The surface covered by the binder was a helical patch on the N-terminal domain of a Peptidase_S41 protein from Dyella, where aliphatic side chains lay among arginines and aspartates. The binder was a miniprotein of 74 residues. All structures and all effects on binding described here were computed, and none was measured.

Target sequence: MRTTTFVLLLIFPMLSTAVQATDADSSVQAAEHLIQTHYAHRDRLATIHRVLGIDRRLGAYRAAASDAELVARVNADLRVASKDVDLRLMLKDTGEAARSAEQGGEVCRGRSNKPSRTPRIAYFDIDAHLRLAVPTCSPA

Starting binder sequence: MKVYVPVNGEDKNGEYMHIQLYPQDFKSKEEEEKFLKKLLKELKDFENVRIKIIGDNPRELSKEEIKRLRKEIQ

In silico complex, binder last:
Amino acid sequence: MRTTTFVLLLIFPMLSTAVQATDADSSVQAAEHLIQTHYAHRDRLATIHRVLGIDRRLGAYRAAASDAELVARVNADLRVASKDVDLRLMLKDTGEAARSAEQGGEVCRGRSNKPSRTPRIAYFDIDAHLRLAVPTCSPA
Amino acid sequence: MKVYVPVNGEDKNGEYMHIQLYPQDFKSKEEEEKFLKKLLKELKDFENVRIKIIGDNPRELSKEEIKRLRKEIQ
Repeated sequence: MRTTTFVLLLIFPMLSTAVQATDADSSVQAAEHLIQTHYAHRDRLATIHRVLGIDRRLGAYRAAASDAELVARVNADLRVASKDVDLRLMLKDTGEAARSAEQGGEVCRGRSNKPSRTPRIAYFDIDAHLRLAVPTCSPA
Repeated sequence: MKVYVPVNGEDKNGEYMHIQLYPQDFKSKEEEEKFLKKLLKELKDFENVRIKIIGDNPRELSKEEIKRLRKEIQ
């Protein structure tokens, strides 16, 4: 019981002192979790994990001076890893509404439940300032 | 002063990787080498790695420099 609270070995300073309200590394890891869970292109997940992991460990996200810069850095890495412009991080003040997720890996379906070439994009709030767009189906 | 460190390479499957590192602020040559070693450790499975340092005096690390730094990681 008492021990768990003090894996505060976790007090590993690099996290506890960050003080950035959202901690850039934690925000990116949350985004990656959502991608792993919901992204339709399952074959791209390993590369996405690898590229985001490299820049996280190099400190690229912690070095961002603003949420806008963090978004730019993450999106550059996502573009490289996924080649998918519809998979992107964004600032919540863009006016896009966050909405429900569907399981990834499906083929897109239109109103009549027929295959569709139009991707379905789910939006997830990461924290107070960030939102992630994830294609949750593969166009037909 | 800020420097830009773009990286290109290929993974074990031959897949091209370009990593666009954002500006770094190396306060000494020692700090630069420490960063480059950390970077090369992350790229240990990559082949044909090319690393540039773009600031006041742009340069590309030579193959010999990369080999040396990789040996020093051991």

In the starting model, the binder's first helix placed K38, L39 and E42 against target L58, and E42 also formed a salt bridge with target R57. Binder I19, on the second strand, rested on target I54. Two loop residues extended the interface: F46 lay against target R50, while Y22 leaned on target R73 and hydrogen-bonded to the backbone of target A72. Each round applied one or two swaps to the best design so far and was judged against that design.

In round 1, F35L/L39W was predicted to make binding weaker. Both positions were on the first helix near target L58, which L39 had pressed against and F35 had only grazed. The variant could not be placed reliably on the target, so its new contacts were unknown. A bulky indole may have fitted poorly where leucine had been, but this round did not separate that effect from the loss of the ring at position 35.

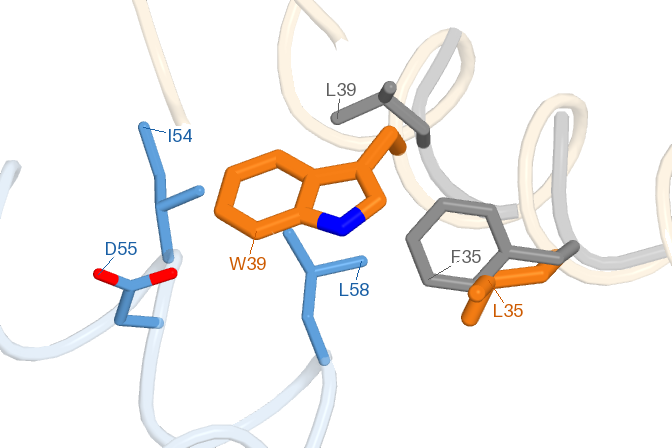
Overlay of F35L/L39W near target I54, D55 and L58, with old side chains in gray, new ones in orange and target residues in blue. Each close-up shows one of several predicted models, with close polar atoms joined by dashes; the text goes by what most predictions agree on, which may be fewer bonds.

Per the model, Y22P/Q74K in round 2 probably impaired recognition of the target severely. Binder Y22 had engaged target A72 and R73, whereas Q74, at the C terminus, had made no lasting contact. No dependable complex emerged. Proline removes the aromatic ring and restricts the backbone, making it the likelier cause, although the swaps were not tested separately.

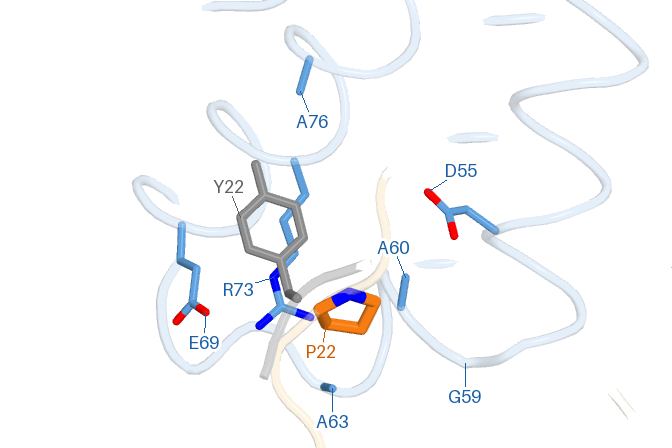
Overlay of Y22P, with target residues including D55, R73 and A76.

In round 3, predicted engagement of the target by the E15R/E42I variant waned sharply. E15, on the binder's second strand, had merely brushed target T47, but E42 had paired with target R57 and touched L58. The model found no convincing binding mode. Isoleucine cannot keep a salt bridge, and the pair of swaps made the binder more positive opposite an arginine-rich surface, so either may have contributed.

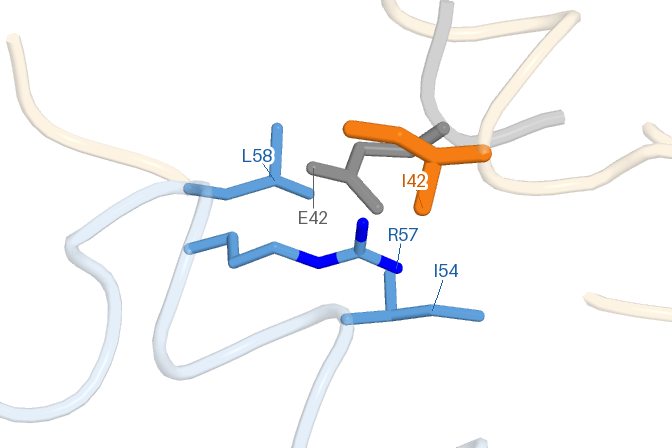
E42I beside target I54, R57 and L58.

Round 4 introduced F35L/L39E, which was computed to make binding much weaker. The contacts that replaced those with target L58 could not be established. Because F35L was shared with round 1, the steeper decline pointed to glutamate being less suitable than tryptophan at position 39, plausibly because a carboxylate gives up water without compensation when it meets a leucine.

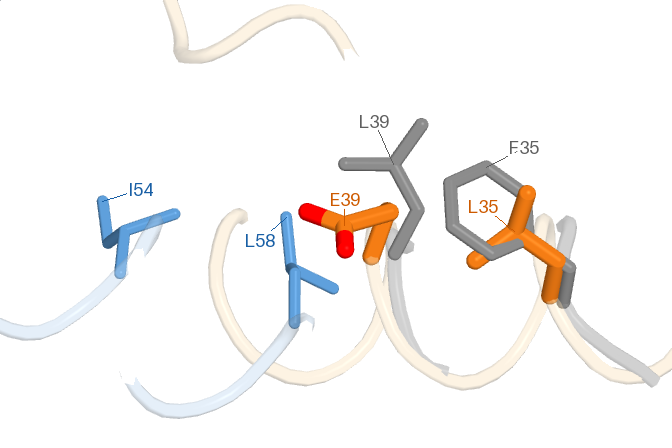
Overlay of F35L/L39E near target I54 and L58.

According to the model, H18M in round 5 probably caused a large loss of target recognition. This second-strand histidine had made only glancing contact with target V80, and the methionine variant had no well-defined position on the target. So marginal a contact did not explain the size of the effect.

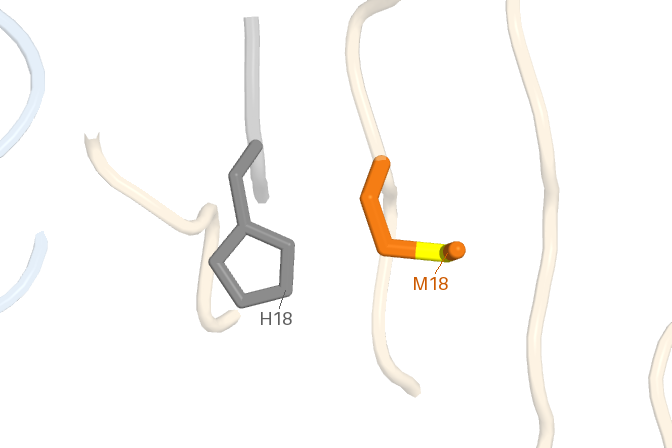
Overlay of H18M, with no target residue near enough to be drawn.

In round 6, modelled engagement by the L39W variant waned. Leucine had sat against target L58, and with tryptophan in its place the complex became uncertain. This swap alone gave the same kind of setback as round 1, so F35L was not needed to account for that result. The site appeared to prefer the shape of leucine to a larger hydrophobic group, and the starting sequence remained the best design so far.

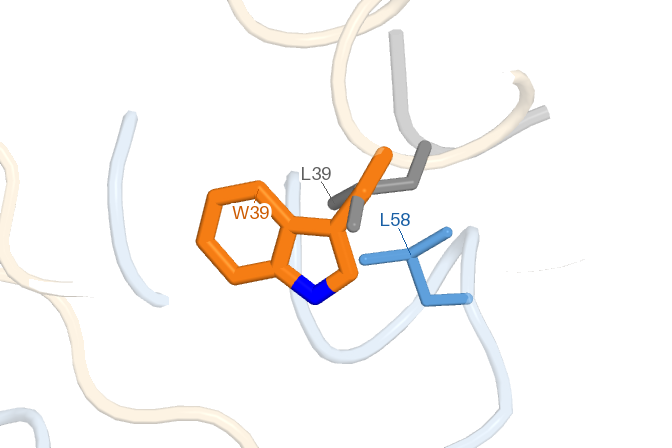
L39W beside target L58.

In round 7, H18R/F35Y was predicted to make binding stronger. Binder Y35 settled against target L58, which phenylalanine had scarcely reached, while R18 stayed as peripheral to target V80 as histidine had been. The contact between binder I19 and target I54 was lost. Tyrosine offers a ring for nonpolar packing and a hydroxyl that can face water, so F35Y was the more apparent source of the gain, but neither swap was tested alone. Both were carried forward.

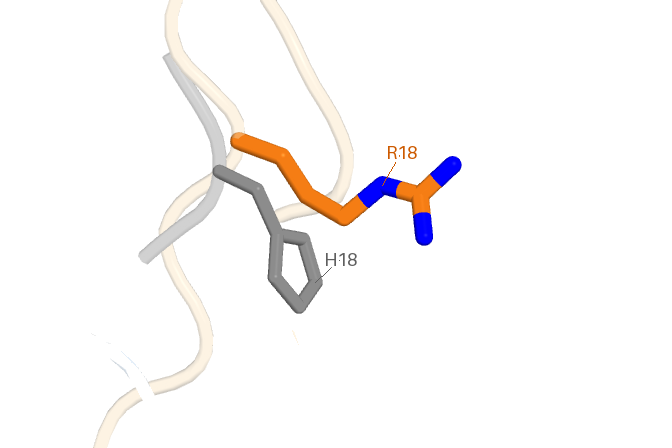
Overlay of H18R, with no target residue within drawing range.

Per the model, Y22E/E42Q in round 8 probably impaired recognition greatly. In the best design so far, Y22 now made a backbone hydrogen bond to target D55 and lay against R73, while E42 touched target I54, R57 and L58 and retained its salt bridge. The variant gave no trustworthy arrangement. Glutamine preserves the size of glutamate but not the charge that paired with R57, and glutamate at position 22 would put an acid near target D55 in place of a ring. Either could have been costly.

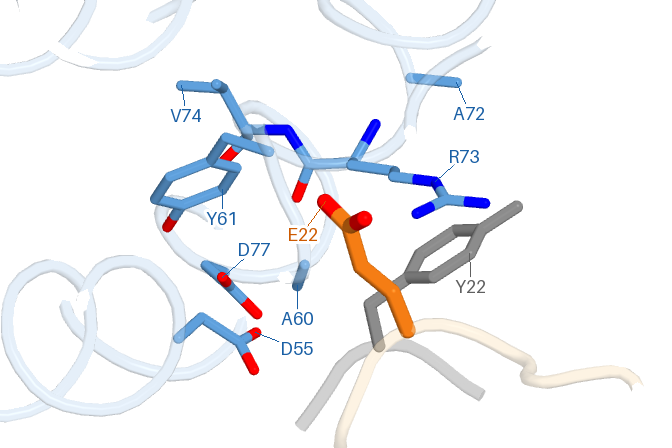
Overlay of Y22E, with target residues including D55, R73 and D77.

In round 9, computed engagement by the Q20R/L21I variant declined. Binder Q20, on the second strand, had lightly touched target D77 and V80, and the adjoining loop residue L21 had nestled against target I54 and D55. Arginine could in principle pair with D77, but the predicted complex was too uncertain to show this. Moving the branch point of residue 21 closer to the backbone may have spoiled its fit, although the arginine could also have been responsible.

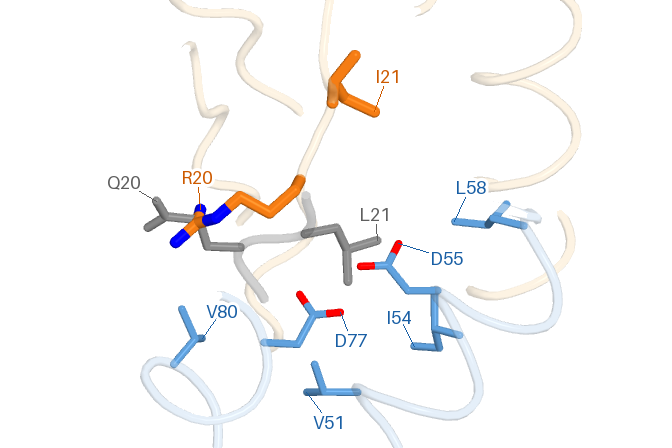
Overlay of Q20R/L21I, with target residues including I54, D55, D77 and V80.

L39M, in round 10, was expected from the model to make binding weaker. By this stage binder L39 only skimmed target L58, and methionine made fuller contact with it, so the contacts did not explain the decline. Together with the tryptophan and glutamate variants, the result suggested that leucine suited this helical position for reasons beyond its reach toward the target.

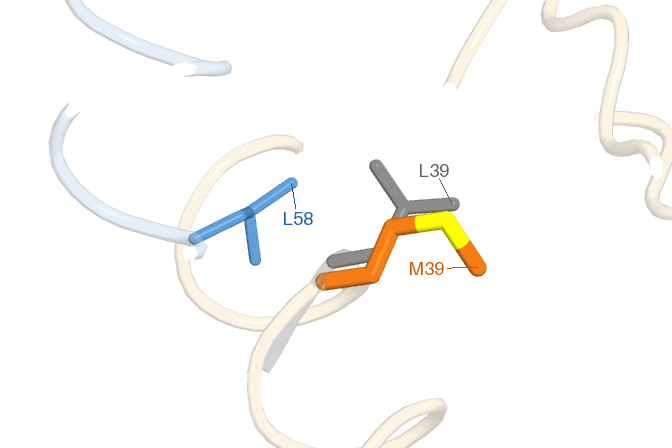
L39M beside target L58.

In round 11, the model indicated that V3A probably impaired recognition of the target. Neither valine nor alanine at this loop position near the binder's N terminus made a persistent target contact. The smaller side chain might have loosened the binder's own packing, but the interface offered no explanation.

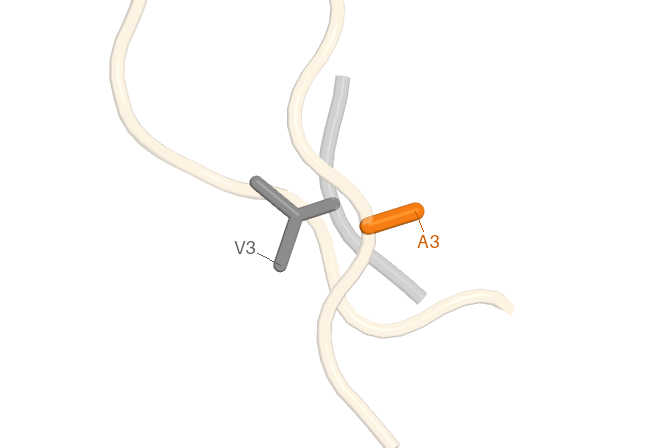
V3A, with no target residue close enough to appear.

In round 12, predicted engagement by the Y22A/E42H variant fell steeply. Alanine removed the ring that had rested on target R73, histidine removed the negative charge opposite target R57, and no reliable complex remained. As in round 8, the two positions changed together, so the result implied that at least one mattered without showing which.

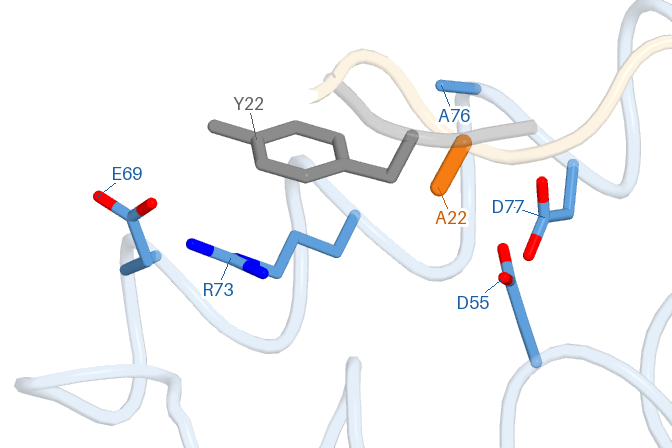
Y22A near target D55, E69, R73, A76 and D77.

Round 13 combined Y22L/F46Q, which was computed to make binding far weaker. Each of these loop aromatics had lain against a target arginine, Y22 on R73 and F46 on R50, and the placement of their substitutes was unresolved. Flat rings generally pack well along arginine side chains, an arrangement that leucine and glutamine may have failed to reproduce. The share due to each swap was unknown.

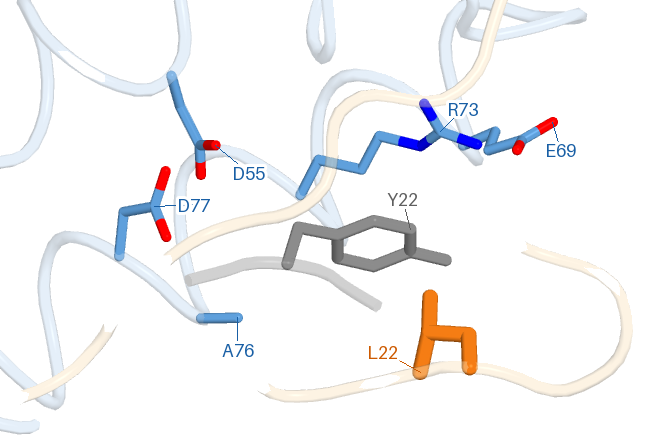
Overlay of Y22L near target D55, E69, R73, A76 and D77.

Per the model, P6R in round 14 probably enhanced recognition of the target greatly. Neither proline nor arginine at this first-strand position held a steady contact with the target. Elsewhere, however, binder I19 gained a contact with target V51, and binder Y22 gained one with target D77. Proline lacks an amide hydrogen and often distorts strands, so its replacement may have let the binder present its interface more favorably. This indirect mechanism remained an inference. P6R was retained alongside H18R/F35Y.

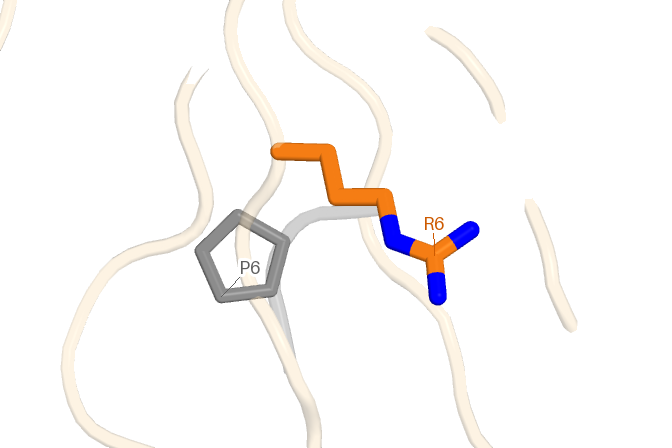
P6R, with no target residue near enough to be drawn.

In round 15, modelled engagement by the L36I variant waned markedly. Position 36, on the first helix, had no sustained target contact with either side chain. Nevertheless, the salt bridge from binder D11 to target R50 disappeared, as did the contacts of binder Q20 with target V80 and binder Y22 with target D77. Beta-branched isoleucine is less comfortable in a helix than leucine and may have disturbed the fold supporting those residues.

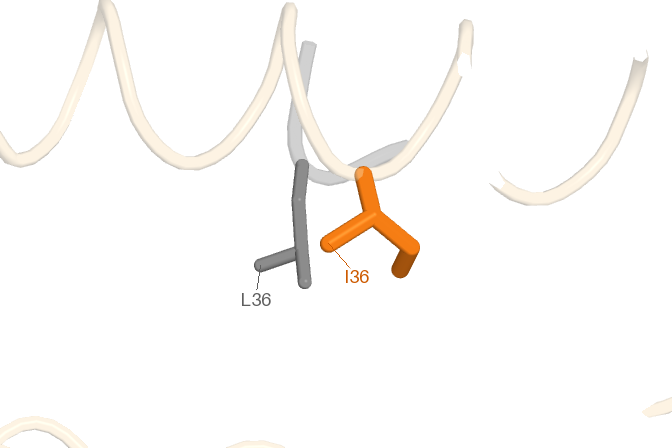
L36I, with no target residue within drawing range.

In round 16, Y35I was predicted to make binding much weaker. Isoleucine did not maintain the tyrosine's contact with target L58, and the binder shifted on the target. Binder L21 and K38 now met L58, and binder M17 moved from target R50 to V51, while the D11 salt bridge to target R50 and the Q20 contact with target V80 were lost. The new contacts evidently did not compensate. This single swap supported a role for tyrosine at position 35, probably because its longer, flatter side chain reached L58 and helped set the binder's orientation.

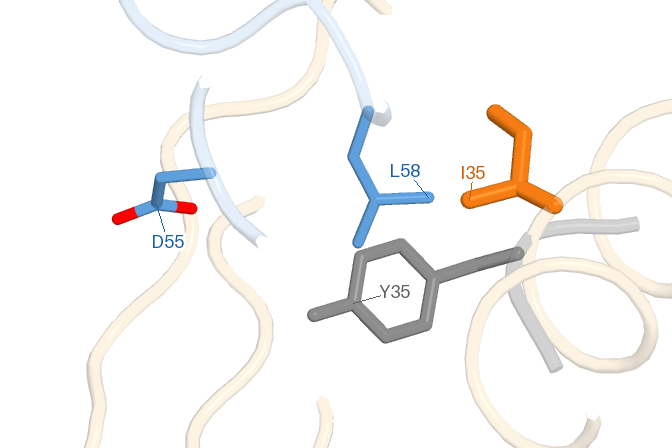
Y35I near target D55 and L58.

The best design overall was that of round 14, which carried P6R/H18R/F35Y. It was predicted to bind far better than the starting design, and its interface was modelled with confidence.

Final binder sequence: MKVYVRVNGEDKNGEYMRIQLYPQDFKSKEEEEKYLKKLLKELKDFENVRIKIIGDNPRELSKEEIKRLRKEIQ

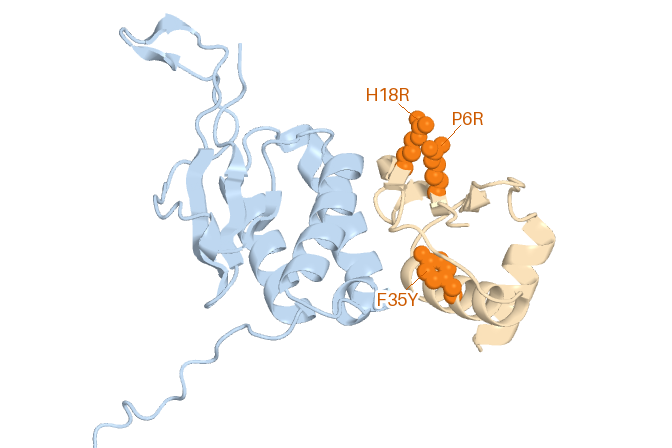
The whole final complex, with the target in pale blue, the binder in pale orange and the side chains changed by P6R/H18R/F35Y as orange spheres.

Taken together, the predictions favored a binder that covered the target's aliphatic residues with nonpolar side chains: I19 on target V51, L21 on target I54, and the ring of Y35 on target L58. Around this patch, they favored acids and aromatics opposite the target's arginines. Binder E42 paired with R57, binder D11 paired with R50 as M17 and F46 lay against it, and binder Y22 spanned R73, A76 and D77 while making a backbone hydrogen bond to D55. Binder Q20 covered target V80. Support for positions 20, 21, 22, 42 and 46 came from modelled contacts and paired swaps, and that for 11, 17 and 19 from contacts alone.

At the margins and away from the interface, the predictions preferred arginine to proline at binder position 6, valine to alanine at 3, and leucine to each alternative tried at 36 and 39. At position 18 they accepted arginine alongside Y35 but disfavored methionine. They also argued against isoleucine at 35, an acid at 39, and every variant that gave up the ring at 22 or 46 or the negative charge at 42.